# Refining a minibinder against a Shewanella acetyltransferase

The target is a GNAT family N-acetyltransferase from Shewanella.

Target sequence: MFIRKAIPSDINEMSALMMCSAKQHITPILDEKAEVLLLNSMSTDKLAQYFDEDHDYYVAIIDDQIVGLIGMKAVSHLLHLFVSDAFQGRGLARRLWKTAKMAALNGAELMAFTVNSAINAQKVYKKLGFVPIDGIRTCNGFSDIPMTLTLSNVDEKAE

Starting binder: MELTEEQRERRREIMEEYEETSEQLREAYLMGAGGLPFSYDDVQDMLSELEDEFRAELEELEE

All structures here are computed, and every effect on binding is a prediction drawn from them rather than a measurement.

## Helix 1 and its surroundings

Step 1 makes Y29F, P37K and E53D in the starting binder, our first reference, and is expected to hurt badly. In the reference, Y29 lies against the target's A118 and F142, P37 meets its M18, A22, M42 and F82, and E53 forms a salt bridge with its K33. The mutant has no reliable modelled pose, so the damage cannot be traced to any one mutation.

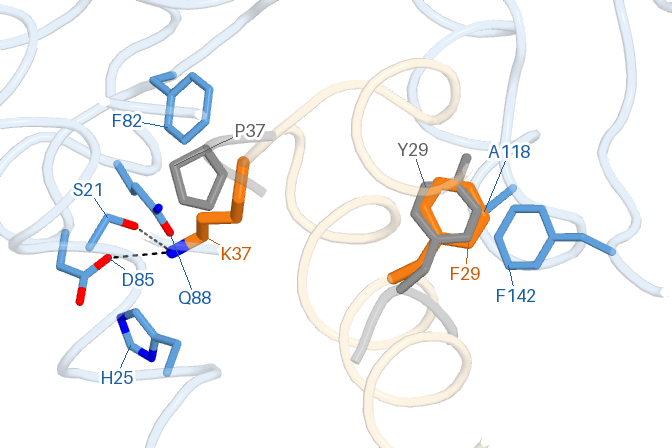
P37K and Y29F near the target's S21, F82, A118 and F142, with old side chains gray, new ones orange and target residues blue. Only one of the repeated predictions is pictured each time, with dashes for its possible hydrogen bonds; some don't hold up in repeat predictions, and the text doesn't count them.

Step 2 pairs Y29V with M46L, and this too is expected to hurt badly. Valine removes the aromatic ring, while leucine replaces a flexible methionine resting on the target's L37 and L38. Either could spoil the fit, but the pose is again too uncertain to say. The starting binder remains the reference.

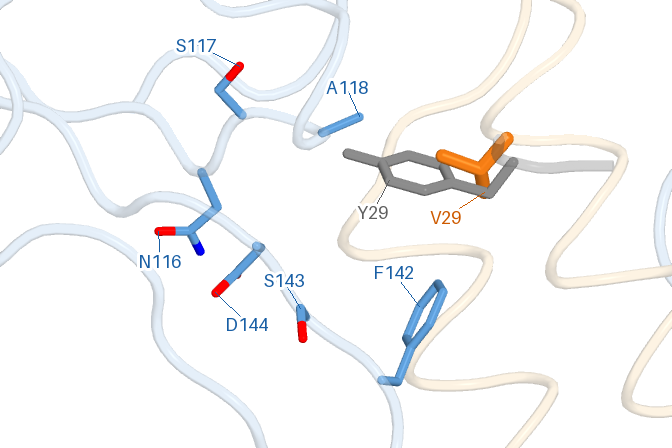
Y29V beside the target's N116, A118, F142 and D144.

Step 3 brings in E20R and A28I, which together are expected to help. The binder's E20 hardly reaches the target's D31 and shares its negative charge, whereas arginine forms a salt bridge with it. At position 28, isoleucine settles against the target's I26, which alanine only grazes. Both changes make chemical sense, though their contributions cannot be separated, and both enter the reference.

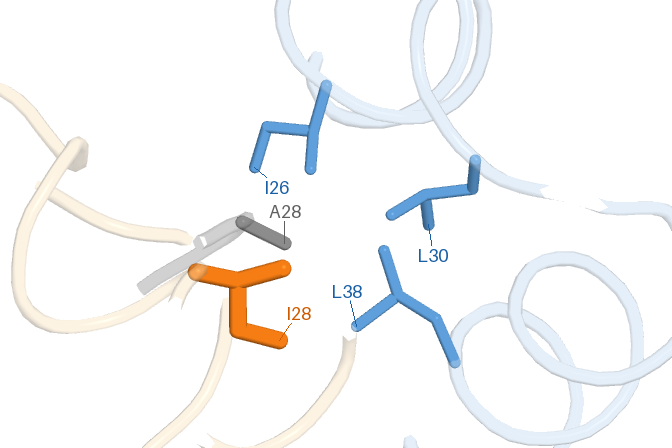
A28I with the target's I26, L30 and L38.

In step 4, Y29S is expected to hurt and is dropped. Tyrosine now covers the target's A118, F142 and D144, but serine only brushes A118 and F142. Since serine also carries a hydroxyl, the likely lesson is that this patch needs the reach and broad face of a ring.

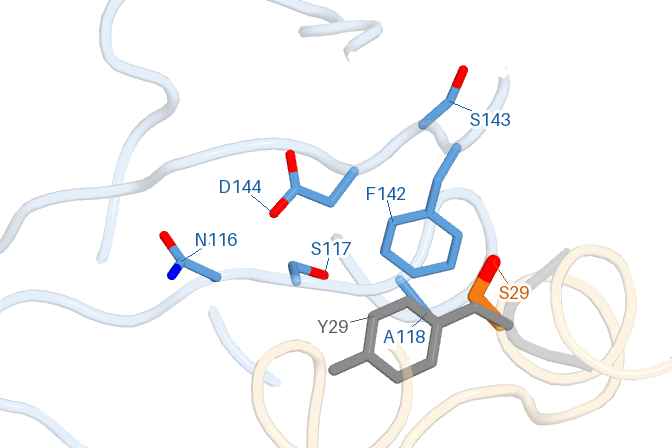
Y29S beside the target's A118, F142 and D144.

Step 5 tries L30E, which is expected to help. Leucine touches the target's I119, and its backbone hydrogen-bonds to the target's N120. Glutamate keeps both interactions, reaches the target's A118 and adds hydrogen bonds to the backbone of I119 and N120. Exposed backbone amides are good partners for a carboxylate, which probably explains the gain. E30 joins the reference.

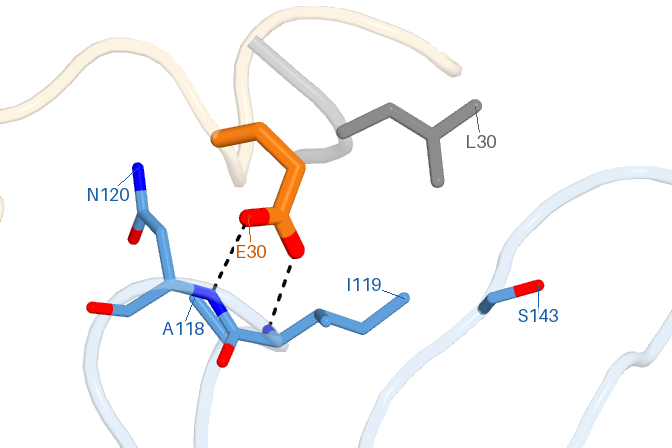
L30E with the target's A118, I119, N120 and S143.

## The loop and the helices flanking it

Step 6 combines E30D with F38S and is expected to hurt severely. Aspartate, one carbon shorter, loses the hydrogen bonds that glutamate makes. Serine gives up phenylalanine's hold on the target's hydrophobic I26, L38 and M42 and merely skims other residues in a shifted pose. Either loss could matter, and neither mutation is kept.

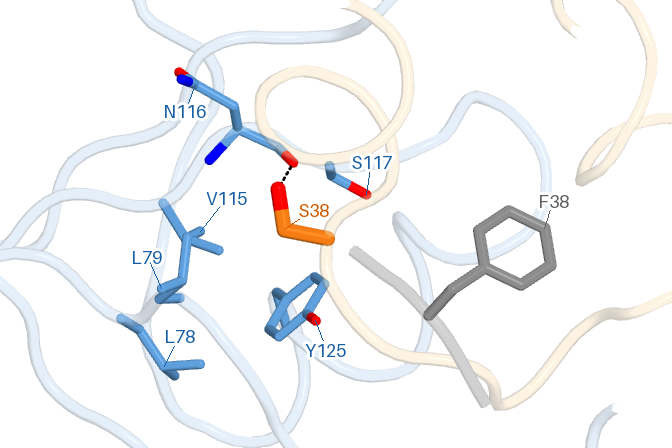
F38S, with the old binder overlaid on the new pose, near the target's L79, N116 and Y125.

For T21S with F38M, in step 7, the expectation is again that they hurt badly. Threonine hydrogen-bonds to the target's D31 and sits against its K33 and A34, while serine makes only glancing contact. Methionine retains the target's L38 but loses its I26 and M42. These conservative-looking swaps both thin the interface, and the reference stands.

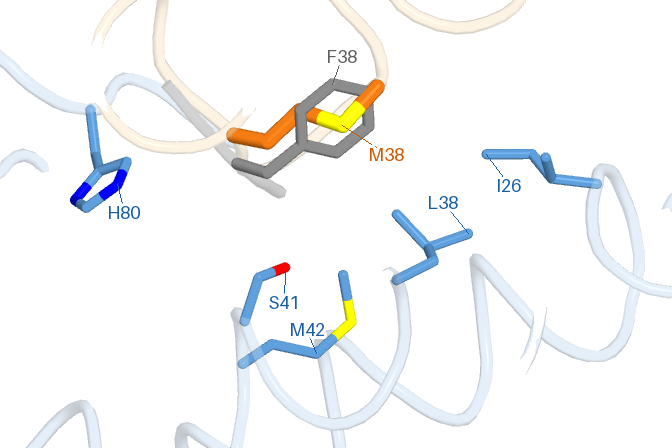
F38M among the target's I26, L38 and M42.

Step 8, S22R, is expected to hurt. Serine has no lasting contact, whereas arginine reaches the target's F142 and hydrogen-bonds to the backbone of its N140. However, the binder's R26 loses the target's G141, and Y29 loses its hydrogen bond to the backbone of the target's N116. The newcomer may be disturbing better-placed neighbours, and serine stays.

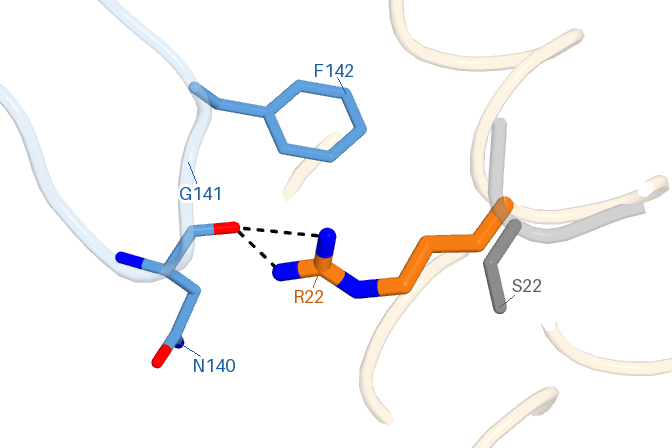
S22R next to the target's N140, G141 and F142.

Step 9 joins S22R to Y29F and P37I, a set expected to hurt far more. Arginine again finds the target's N140 and F142. F29 keeps the target's A118 and D144 but loses its N116, S117 and F142. Isoleucine leaves proline's site on the target's M18, M42 and F82 for its V124 and Y125. The loop appears displaced, though no single mutation can be blamed, and the set is discarded.

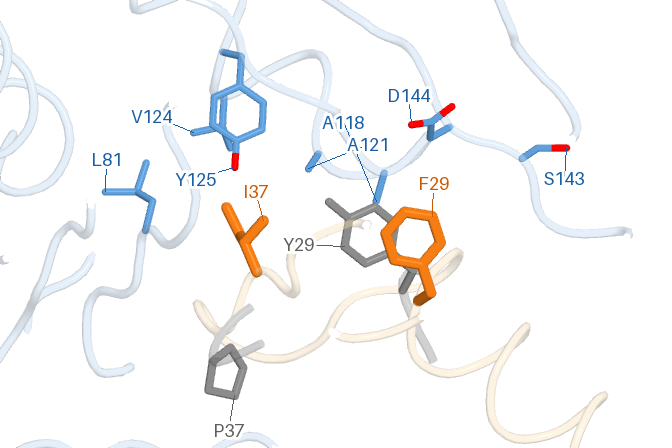
Y29F and P37I with the target's A118, V124, Y125 and D144.

In step 10, P37Y, Y40I and V43I are together expected to hurt. Y37 lands on the target's L81, A121 and V124, away from proline's site, and makes a backbone hydrogen bond with L81. I40 holds the target's F142 and D144 but lacks tyrosine's reach to its N116 and R137. Position 43 touches that same F142 either way. The reference is unchanged.

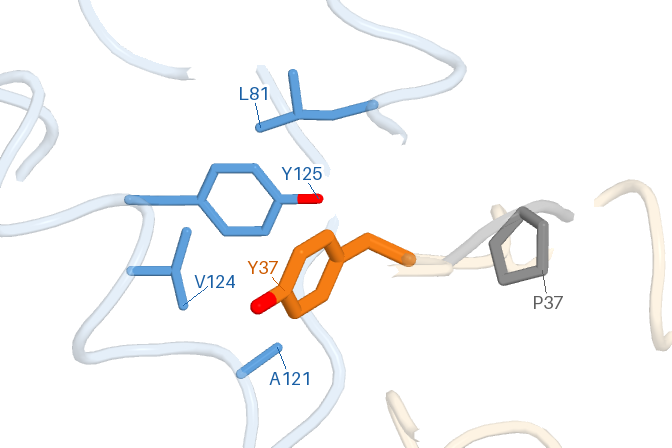
P37Y near the target's L81, A121 and V124, with the old binder overlaid on the new pose.

Step 11 makes P37F alone, and it is expected to hurt greatly. Like the tyrosine, phenylalanine ends up on the target's L81, A121 and V124, and the binder's D42 again loses the target's S41. Proline is compact and restricts the backbone, so it probably both fits its hydrophobic site and shapes the loop. It stays.

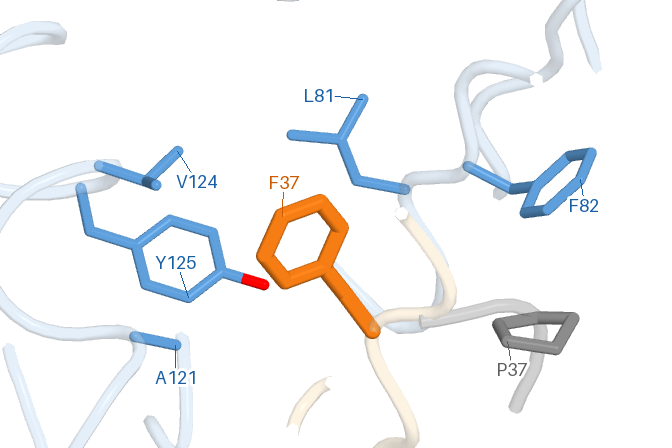
P37F by the target's L81, F82, A121 and V124, with the old binder superimposed on the new pose.

## Helix 2 against the target's L37 and L38

The mutations of step 12, M46R and E49D, are expected to hurt badly. Methionine lies on the target's L37 and L38. Arginine trades L38 for the target's S41 and brings a positive charge close to its K46, where repulsion is plausible. The shorter D49 loses glutamate's contact with L37. Neither is carried forward.

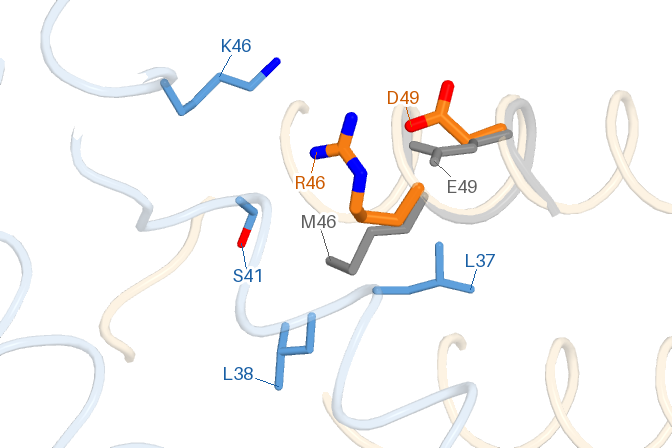
M46R and E49D facing the target's L37, L38, S41 and K46.

Step 13 tests M46F, which is expected to hurt and is set aside. Phenylalanine keeps both target leucines and adds the target's S41, but in the loop P37 loses the target's F82 and F38 loses its M42. A rigid ring may shift the binder where a flexible methionine adapts.

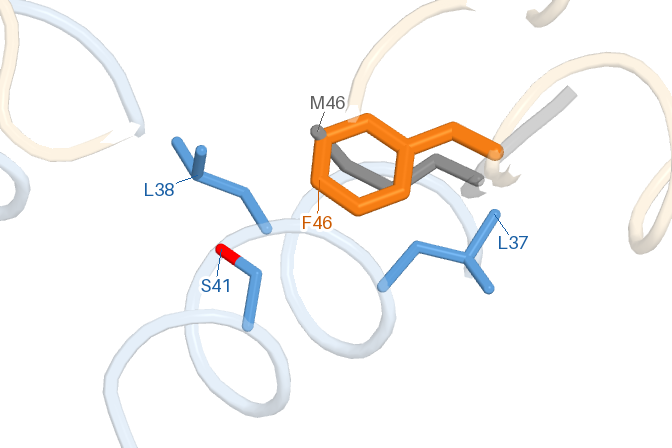
M46F against the target's L37, L38 and S41.

## Helix 1 and the aromatic contacts

With Q24M, step 14 is expected to make little difference. Methionine lies along the target's L30 and D31 as glutamine does, but cannot form glutamine's hydrogen bonds to the backbone of the target's I29 and D31. Covering this surface may matter more than those bonds. The reference keeps Q24.

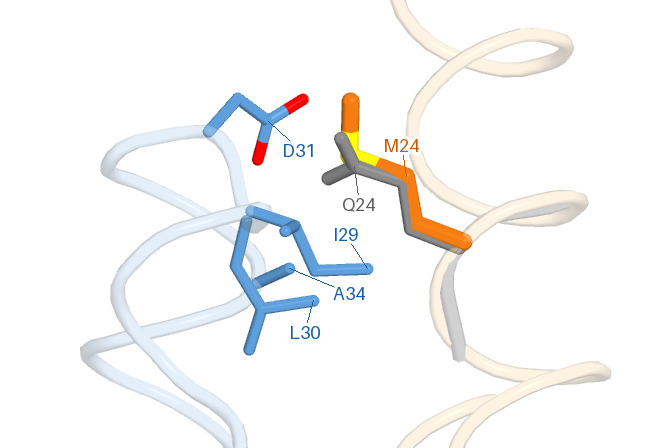
Q24M beside the target's I29, L30, D31 and A34.

Step 15 introduces R26A, I28M and G34L, and the trio is expected to hurt severely. A26 touches the target's F142 in place of arginine's contacts with its N140 and G141. M28 spreads across the target's I26, L30 and L38, and L34 reaches its A121 and V124, where glycine makes no regular contact. These contacts do not explain the result, although losing a loop glycine could strain the backbone. All three are dropped.

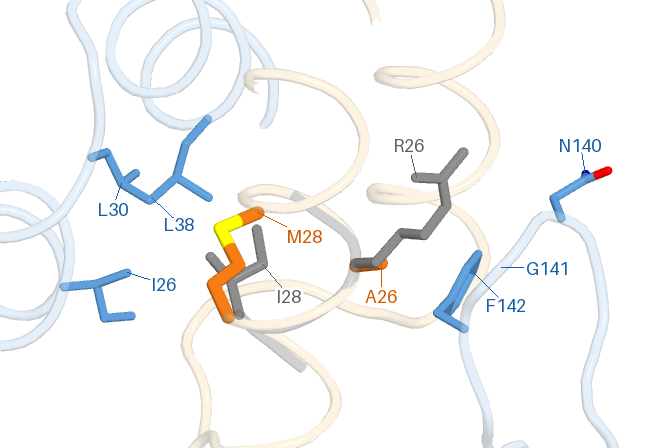
I28M and R26A with the target's I26, L30, L38, N140 and F142.

In step 16, I28R is expected to hurt badly. Arginine touches the target's I29 and L30 as well as the I26 that isoleucine meets, while the binder's M31 loses the target's I29. All three partners are hydrophobic, so the likely cost is a charge with nothing to balance it. Isoleucine remains.

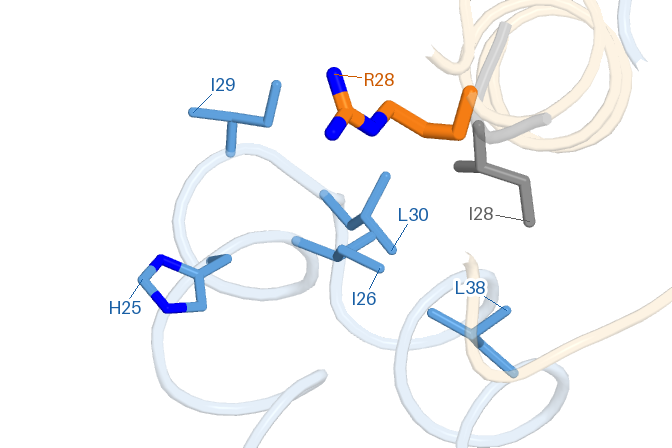
I28R among the target's I26, I29 and L30.

Step 17 makes L25M, R26N and Y40R, a combination expected to hurt greatly. Position 25 stays on the target's A34, and N26 exchanges the target's N140 and G141 for its F142. R40 gains a salt bridge with the target's D144, but loses tyrosine's contact with F142 and sits near the target's positive R137. That trade may be a poor one, though it is not tested alone. The reference holds.

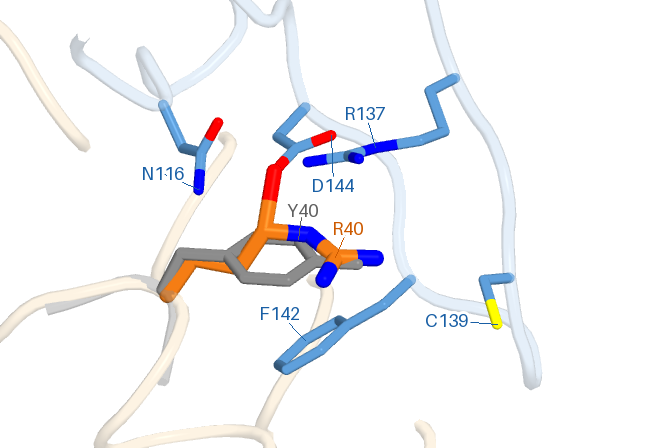
Y40R near the target's N116, R137, F142 and D144.

Step 18, F38Y, is expected to hurt and is not kept. Tyrosine still touches the target's I26 and L38 but loses its M42. The only chemical difference is a hydroxyl, which suggests that this hydrophobic site has little room or use for a polar tip.

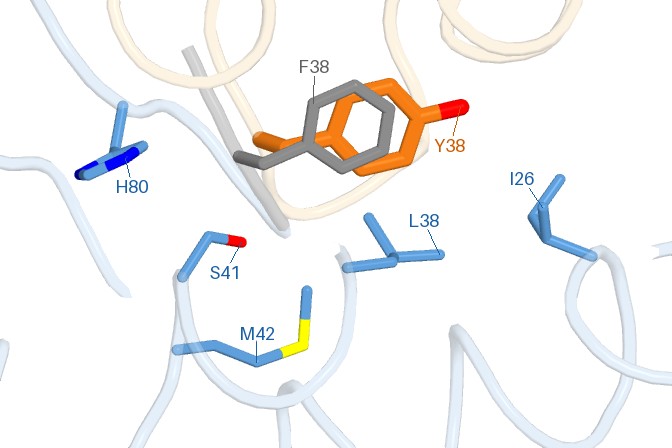
F38Y with the target's I26, L38 and M42.

Step 19 combines R26I, Y29F and M31N, and is expected to help. The binder's I26 gives up the target's N140 and G141 to rest on its F142. F29 loses the hydrogen bond to the target's N116 but still covers its S117, A118, F142 and D144. N31 leaves the target's I26 and I29 and only grazes its N120. Meanwhile, the binder's E30 moves from the target's I119 and N120 to its F142 and the backbone of S143.

Closer hydrophobic packing around the target's F142 may be the benefit, but no mutation is isolated. Y29F also belongs to two unfavourable sets, so those cannot be read as verdicts on it alone. All three mutations enter the reference.

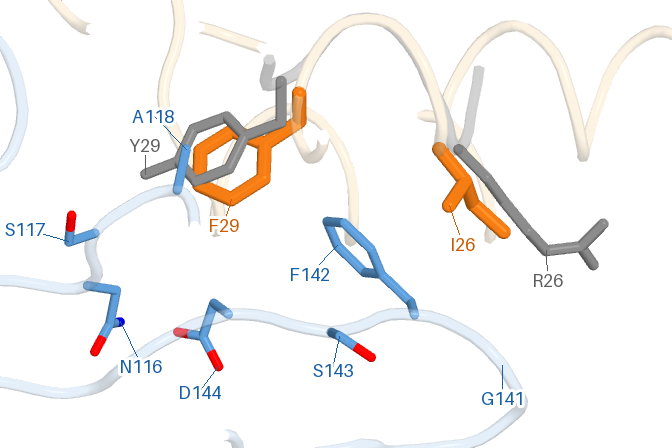
Y29F and R26I around the target's S117, A118, F142 and D144.

## What the target wants

The best design overall carries E20R, R26I, A28I, Y29F, L30E and M31N. Its interface is modelled with confidence, and it is predicted to bind far better than the starting binder.

Final binder: MELTEEQRERRREIMEEYERTSEQLIEIFENGAGGLPFSYDDVQDMLSELEDEFRAELEELEE

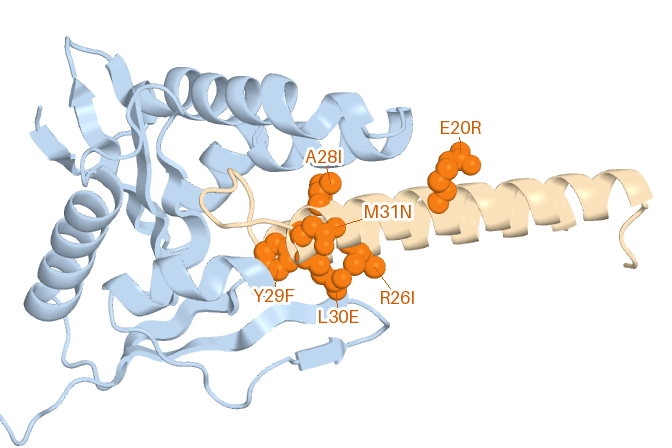
The whole final complex, with the target pale blue, the binder pale orange and side chains that differ from the start shown as orange spheres.

The predictions favor a largely hydrophobic cluster around the target's F142, built from binder positions 26, 29, 40, 43, 44 and 47. Position 29 appears to need an aromatic ring, with the hydroxyl optional, and tyrosine is the best seen at 40. Against the target's I26, L30, L37 and L38, they favor isoleucine at binder position 28, phenylalanine at 38 and methionine at 46. Proline at 37 suits the target's M18, M42 and F82.

Among polar groups, the favored design places R20 and T21 by the target's D31, and glutamate at 30 within reach of the target's backbone. It also retains D41 by the target's K73, D42 by its Y50 and H80, and E53 by its K33, though none of these three binder residues is tested alone. Position 24 accepts glutamine or methionine.

The predictions argue against bulk at 37, a small side chain at 29, a hydroxyl at 38, a rigid ring at 46 and arginine at 22 or 28. Positive charges near the target's K46 or R137 are also suspect. Throughout, a new contact is worth little if it unseats the packing around it.